The target is a TlpA family protein disulfide reductase from Flavobacteriales: MIQTKLIISVFLSSLLTLSCSTNENKKANNPKDSETEVTSFERNPKDIVTVDDVKLEVYDFENFEPFTKQMDNKIHIINFWATWCIPCVKELPYFEQLSEKYPTVEILLVSMDFSTKIESDLIPFIQKNKLKSEVIMLHEPDGNSWIPKIDPNWSGAIPATIIYKNEKVKFYEQSFTFEELETEYLKFTK

The starting design was a minibinder of 66 residues: ELEGMSPEQKEEFQKAMEKFKETMKKAPVEEYEAVREAFIEIVEKNFPPYLEQPPVRFFPFNVVNQ

Predicted starting complex, target first:
Amino acid sequence: MIQTKLIISVFLSSLLTLSCSTNENKKANNPKDSETEVTSFERNPKDIVTVDDVKLEVYDFENFEPFTKQMDNKIHIINFWATWCIPCVKELPYFEQLSEKYPTVEILLVSMDFSTKIESDLIPFIQKNKLKSEVIMLHEPDGNSWIPKIDPNWSGAIPATIIYKNEKVKFYEQSFTFEELETEYLKFTK
Amino acid sequence: ELEGMSPEQKEEFQKAMEKFKETMKKAPVEEYEAVREAFIEIVEKNFPPYLEQPPVRFFPFNVVNQ
């Protein structure tokens, strides 16, 4: 009874590693995970608008605020913009360039476009410009309830940007050149 | 000063801005987005240089309490 059965049992034990690999591959290839940036908190959007392969999450301020407070030891850049804001649009390539140069930076583009214009304006803009950074919408019509919570000196004008790492935070009510943006980013790497 | 506008256009823009502020002060919160949307459409049509100047000074969220 010394047959190849013991060899088959060892081979079947090797198939357990294949099961591990399959699970890892399935997780890595999940389209939802590849389209949504990983966050240190559970996301709770109030709406998701899907057109083609674009999934746009819409947040009220309560559920947006955790994006600004991630204690994950990563550098986060949050940019408030809109499709109708020309200097906002002109600086978007610099955020994309920064992400290309520094792949560990987490960039979030927060659209202040109108909820009635998501399908007509915002999603087409994302598609035409081939934006690679994550885009969400913040829909909180009462600016008095949230704008001072971002920064007490913010007028609510755009473009505006938060750069933060853990508890270190700086707010910018300005547009950037790439050089200006890179300079501020590098202050967070030290 | 707003680049790309005549003195007459700047005066008309200031009138539109004041009307927007007054409308926001009177509007209930559920109308804020619609009022802002209407203002931006007016600016896009009649005062496009306002939306082109870096940095874009305006879309204030806090005008109701001013």

The site centred on the target's W84, C85, I86 and P87, its loop from M112 to K117, and the stretch from H139 to I147, with W154 to P159 alongside. The binder approached with its second helix, a short third helix, and a loop leading into a fourth. All structures and changes in binding here were computed by a model, not measured. Each trial modified the best design so far, called the parent.

## Trial 1: L51→W

The binder's L51, in helix 3, made a backbone-to-backbone hydrogen bond with the target's I86. In a word, the prediction for L51→W was worse. W51 lay against the target's I86 and P87, and the binder's R57 reached the target's E173, but the backbone bond was gone. Accommodating the large ring probably shifted the main chain.

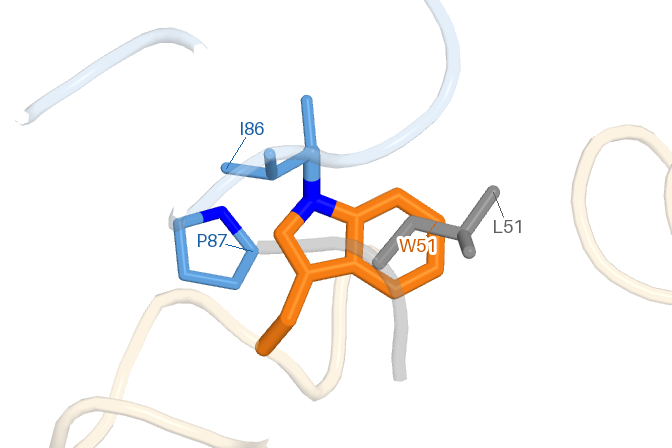
L51→W beside the target's I86 and P87, with the old binder overlaid on the new pose, the old side chain gray, the new one orange and target residues blue. The close-ups each come from a single predicted structure, whose polar contacts are dashed; a bond that most other predictions lack is treated as absent in the text.

## Trial 2: Y32→F, E37→R and F59→M

In binder helix 2, Y32 rested on the target's P141 and D142, while E37 touched F114, hydrogen-bonded to T116 and formed a salt bridge with K117. The binder's loop residue F59 met the target's W84.

Together, these changes appeared to compromise predicted binding severely. The model could not place the variant with confidence. An arginine facing the positive K117 is a plausible cause, though the three changes cannot be separated.

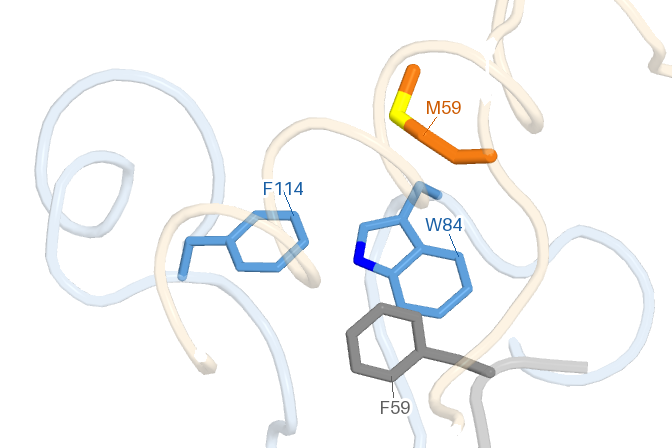
F59→M near the target's W84 and F114, overlaid on the parent's pose.

## Trial 3: E33→A, E37→D and F59→M

The binder's E33, in helix 2, lay against the target's F114 and S115 and hydrogen-bonded to H139 and to both the side chain and backbone of S115. E37 held the target's T116 and K117, and F59 touched its W84.

The binder with all three changes was a far weaker predicted hit than the parent, and no reliable pose emerged. Alanine cannot make E33's side-chain hydrogen bonds, but the other changes may have contributed.

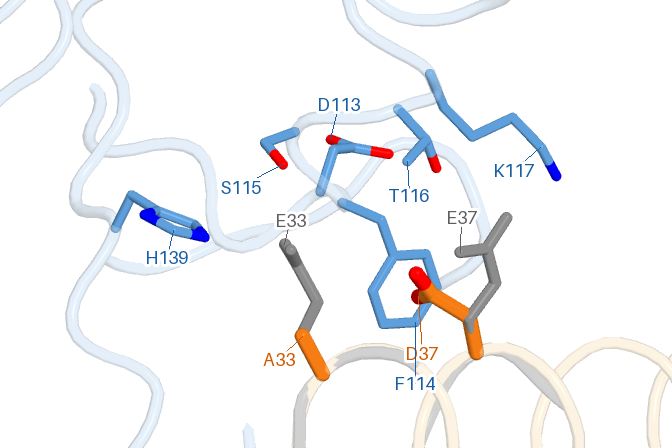
E33→A and E37→D beside the target's D113 to K117 and H139, overlaid on the parent's pose.

## Trial 4: E37→D

Here the binder's E37, which contacted the target's F114, T116 and K117, was shortened by one carbon. This went down as a predicted regression from the parent. D37 kept the F114 contact and the K117 salt bridge but lost the hydrogen bond to T116, suggesting that reach mattered as well as charge.

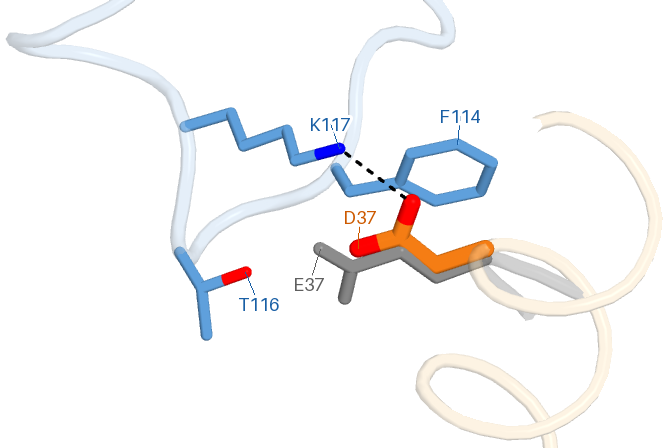
E37→D with the target's F114, T116 and K117.

## Trial 5: E52→I, P55→I and F61→W

The binder's E52, in helix 3, leaned on the target's I86. Its loop residue P55 grazed S175, and F61 in helix 4 touched M112. Incorporating these changes was expected to reduce affinity sharply. With no trustworthy pose, the cause is unclear, although losing a proline may have loosened the loop.

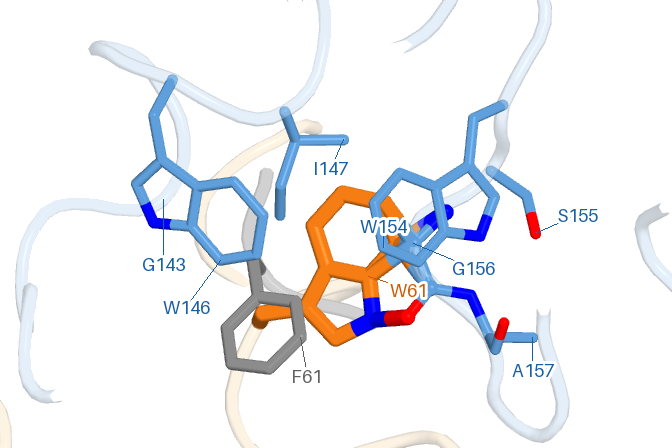
F61→W among target residues including G143, W146, I147 and W154.

## Trial 6: E37→T

This change removed the charge from binder position 37, the partner of the target's F114, T116 and K117. It yielded a looser binder in the model. T37 touched only F114, and a new contact between the binder's F59 and the target's G156 did not compensate. As with aspartate, a short side chain seemed unable to serve both T116 and K117.

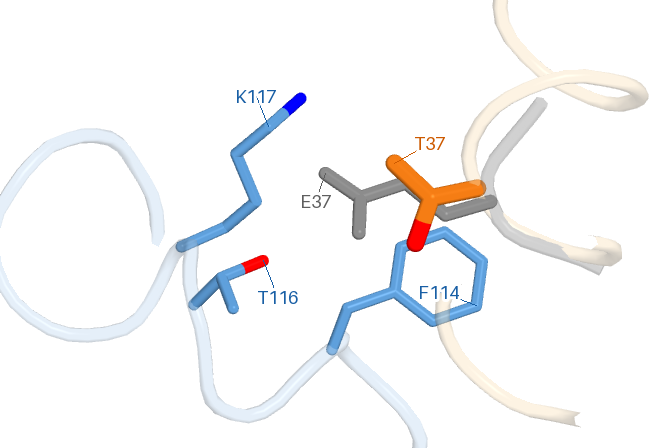
E37→T with the target's F114, T116 and K117.

## Trial 7: E33→R

The binder's E33 sat against the target's F114 and hydrogen-bonded to S115 and H139. If I had to sum up the prediction for E33→R, it would be much worse. The model found no convincing placement. Arginine is longer, positive and a hydrogen-bond donor, so it probably could not replace a carboxylate accepting bonds from these residues.

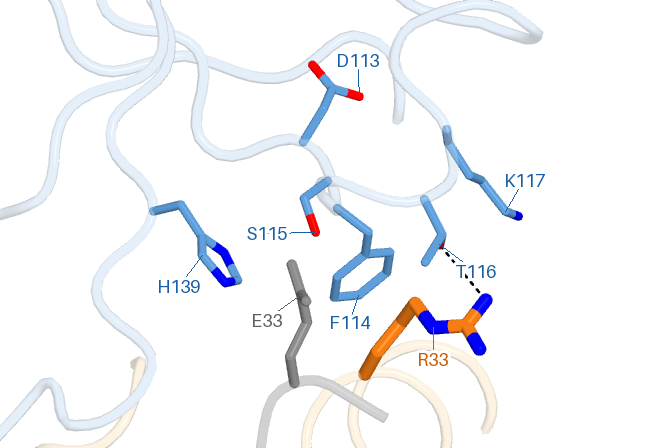
E33→R beside the target's D113 to K117 and H139.

## Trial 8: Y32→V

The ring of the binder's Y32 covered the target's P141 and D142. According to the model, Y32→V appeared to weaken binding. V32 reached only P141, although the binder's N62 gained a hydrogen bond to the target's N144. Valine was probably too small to span the surface that the ring had covered.

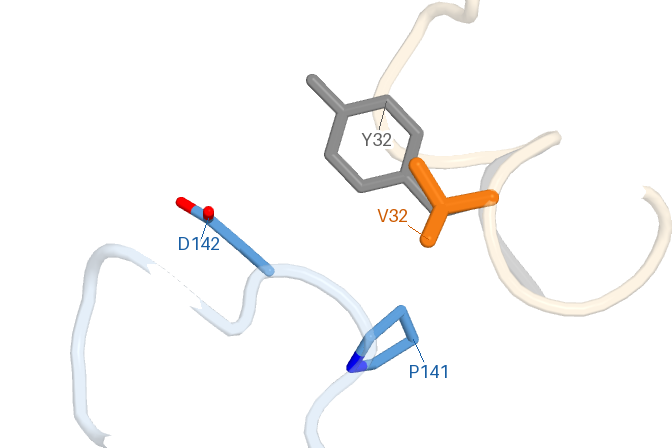
Y32→V with the target's P141 and D142.

## Trial 9: R36→Q

The binder's R36, in helix 2, hydrogen-bonded to the backbone of the target's P141. The binder with R36→Q was a stronger predicted hit and became the new parent. Q36 kept that bond and also settled against the target's F114, while the binder's E33 gained contact with P141. A shorter, neutral side chain may have let the helix sit more snugly while still donating a hydrogen bond.

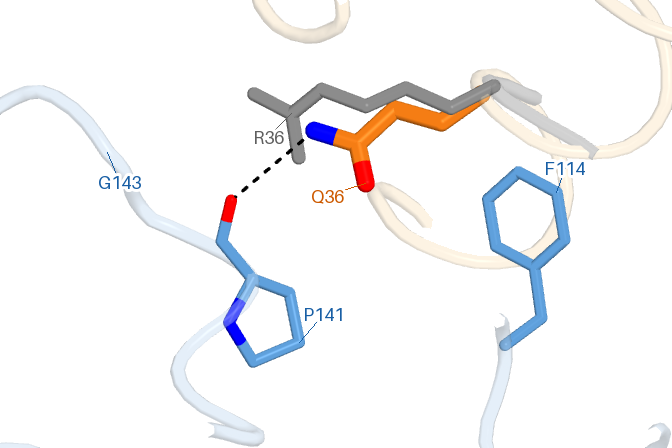
R36→Q with the target's F114, P141 and G143.

## Trial 10: F58→Y

In the new parent, the binder's loop residue F58 filled a pocket formed by the target's W84, M112, W146, I147, W154, G156, A157 and I158. Its backbone also hydrogen-bonded to G156.

F58→Y registered as a step backward in predicted binding. Y58 retained only the W84 contact. This largely hydrophobic pocket probably offered neither room nor a partner for the added hydroxyl.

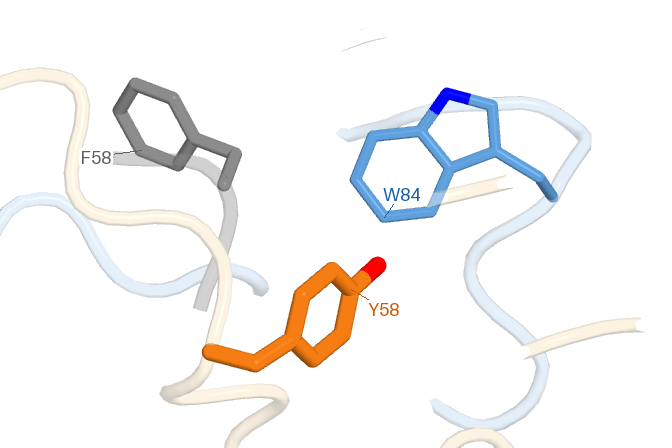
F58→Y beside the target's W84, with the old binder overlaid on the new pose.

## Trial 11: Q36→A

The binder's Q36 touched the target's F114 and bonded to the P141 backbone. Trimming it to alanine was predicted to reduce affinity. A36 still met F114 but lost the bond, and new contacts from the binder's F61 and N62 to the target's G143 and S155 did not make up the difference. Glutamine's advantage therefore seemed to involve more than removing arginine's bulk and charge.

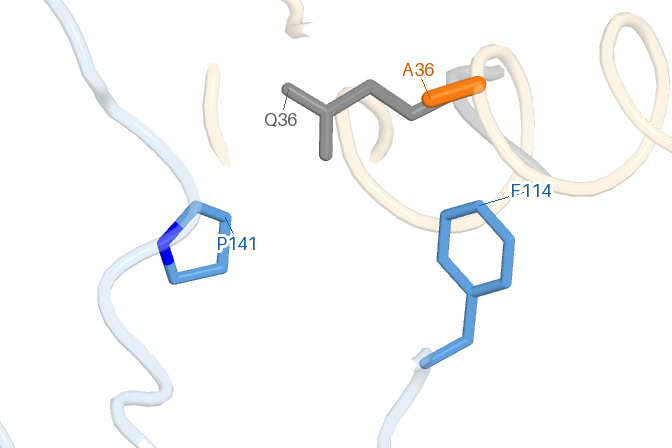
Q36→A with the target's F114 and P141.

## Trial 12: I40→F, E52→S and F61→W

The binder's I40, in helix 2, lay against the target's W84 and F114. E52 touched the target's I86, and F61 now only brushed its N144.

Applied together, the changes gave a looser computed binder. F40 and S52 kept the same partners and W61 reached the target's G143 and I147, but the binder's Q36 lost contact with F114. The larger F40 may have crowded it, though no change was tested alone.

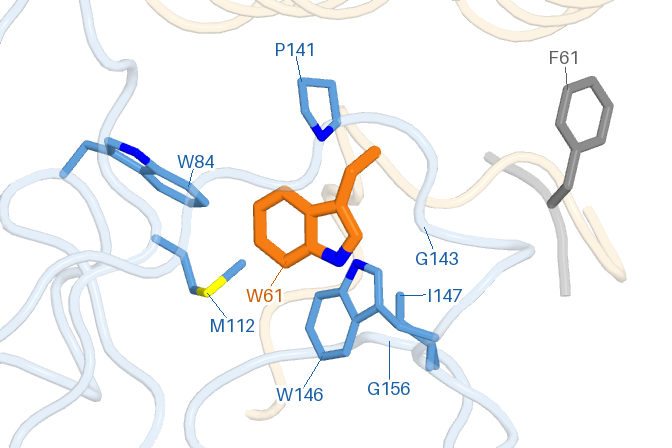
F61→W among target residues including W84, G143 and I147, with the old binder overlaid on the new pose.

## Trial 13: K19→E, E44→K and V64→L

The binder's K19 in helix 1 and V64 in helix 4 had no persistent target contact, and E44 in helix 2 only skimmed the target's W84.

The one-word prediction was better, and all three changes passed into the new parent. E19 stayed clear of the target, K44 still skimmed W84, and L64 reached the target's N144. Leucine's extra length may have helped, but the charge swaps could also have contributed.

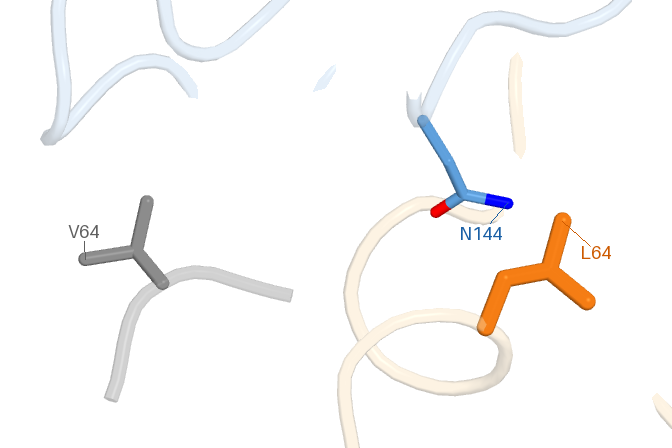
V64→L beside the target's N144, with the old binder overlaid on the new pose.

## Trial 14: F59→Y

In this parent, the binder's F59 lay along the target's D142, G143, N144 and I147, with a backbone hydrogen bond to G156. In the model, F59→Y appeared to be neutral, so the parent stayed.

Y59 hydrogen-bonded to the target's G143 and N144, and the binder's R57 bonded to S155. However, the G156 bond disappeared, and the binder's Y32, E33 and F58 lost touch with D142, P141 and W146, respectively. The gains and losses seemed to cancel.

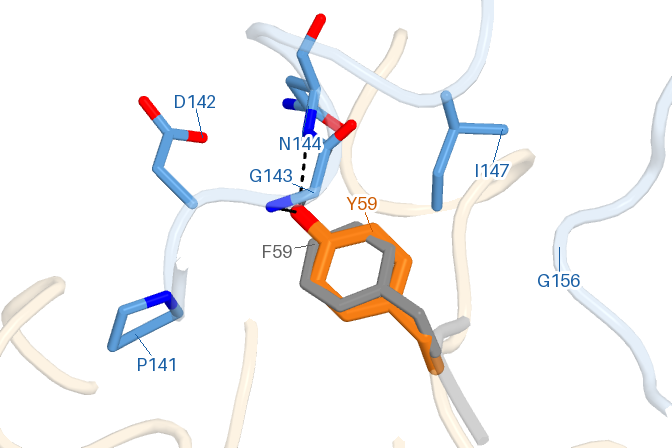
F59→Y with the target's P141 to N144, I147 and G156.

## Trial 15: I42→L

The binder's I42, in helix 2, had no lasting contact with the target. The binder with I42→L was a weaker predicted hit than the parent. L42 made no stable contact either, but the backbone bond from the binder's F59 to the target's G156 was lost. Direct contacts do not explain this, though altered packing within the binder might.

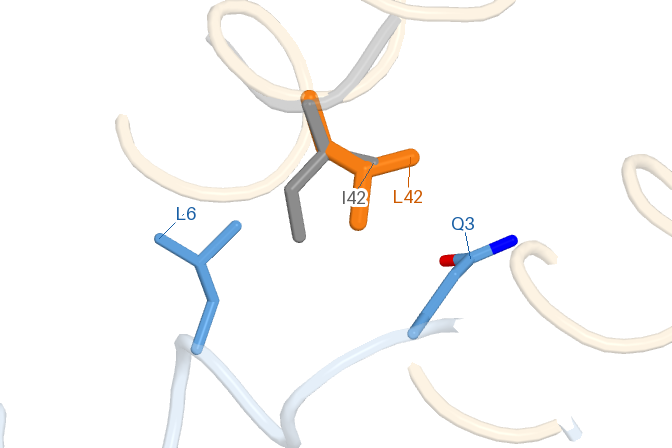
I42→L with the target's Q3 and L6, with the old binder overlaid on the new pose.

## Trial 16: E33→K

The binder's E33 touched the target's F114 and P141 and hydrogen-bonded to S115 and H139. E33→K came out as a large predicted regression, and its pose could not be established. Like arginine, lysine puts a positive donor where the target seems to need an acceptor.

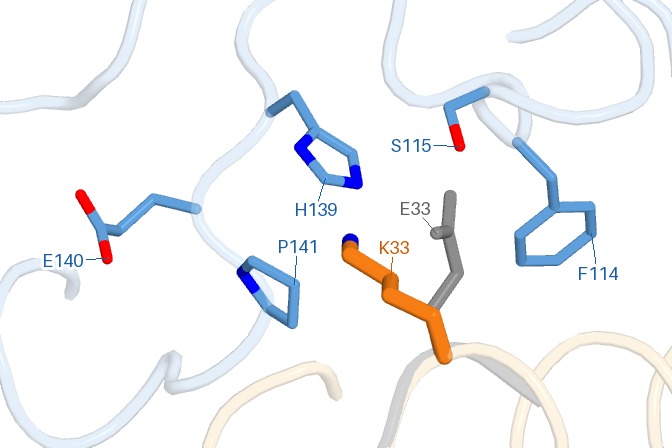
E33→K near the target's F114, S115 and H139 to P141, overlaid on the parent's pose.

## Trial 17: E3→K

The binder's E3, in the N-terminal loop, made no regular target contact. Incorporating E3→K was expected to leave affinity about the same, and the change was not kept. K3 also stayed away from the target, which probably explains why reversing the charge mattered so little.

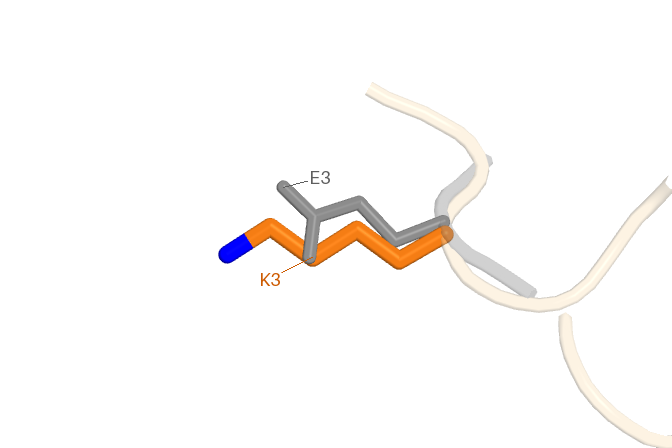
E3→K, with no target residue close enough to be drawn.

## What this target wants

The best design came from trial 13 and carried K19→E, R36→Q, E44→K and V64→L: ELEGMSPEQKEEFQKAMEEFKETMKKAPVEEYEAVQEAFIEIVKKNFPPYLEQPPVRFFPFNVLNQ

Its predicted binding was far better than the starting design's, and its interface was modelled with confidence.

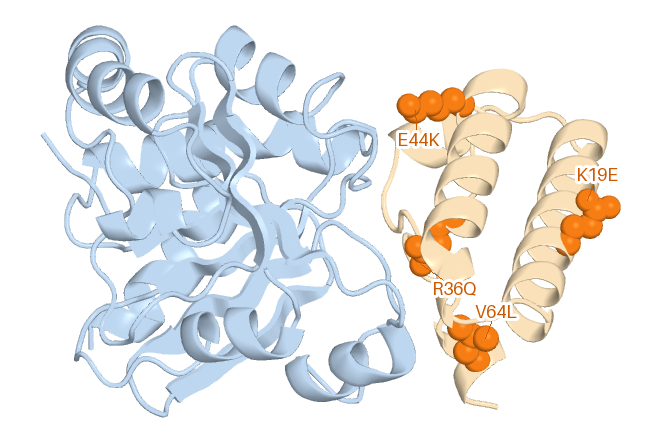
The final complex, with the target pale blue, the binder pale orange and the side chains that differ from the start as orange spheres.

On binder helix 2, the predictions favor glutamate at 33 for the target's S115 and H139, and at 37 for its T116 and K117. They also favor a broad ring at 32 over the target's P141 and D142, and glutamine at 36 against its F114. The binder's I40 covered the target's W84 and F114 but was never varied alone.

In the binder's loop, the predictions favor phenylalanine at 58 in the hydrophobic pocket, while 59 accepts phenylalanine or tyrosine. Backbone bonds from the binder's L51, V56, F58 and F59 to the target's I86, I158 and G156 appear worth preserving. Leucine at 64 adds contact with the target's N144, though its own benefit is uncertain.

The predictions argue most strongly against a positive charge at binder position 33. They also disfavor short side chains at 32, 36 and 37, tryptophan at 51, a hydroxyl on the ring at 58, and leucine at 42, even though that position makes no steady contact with the target.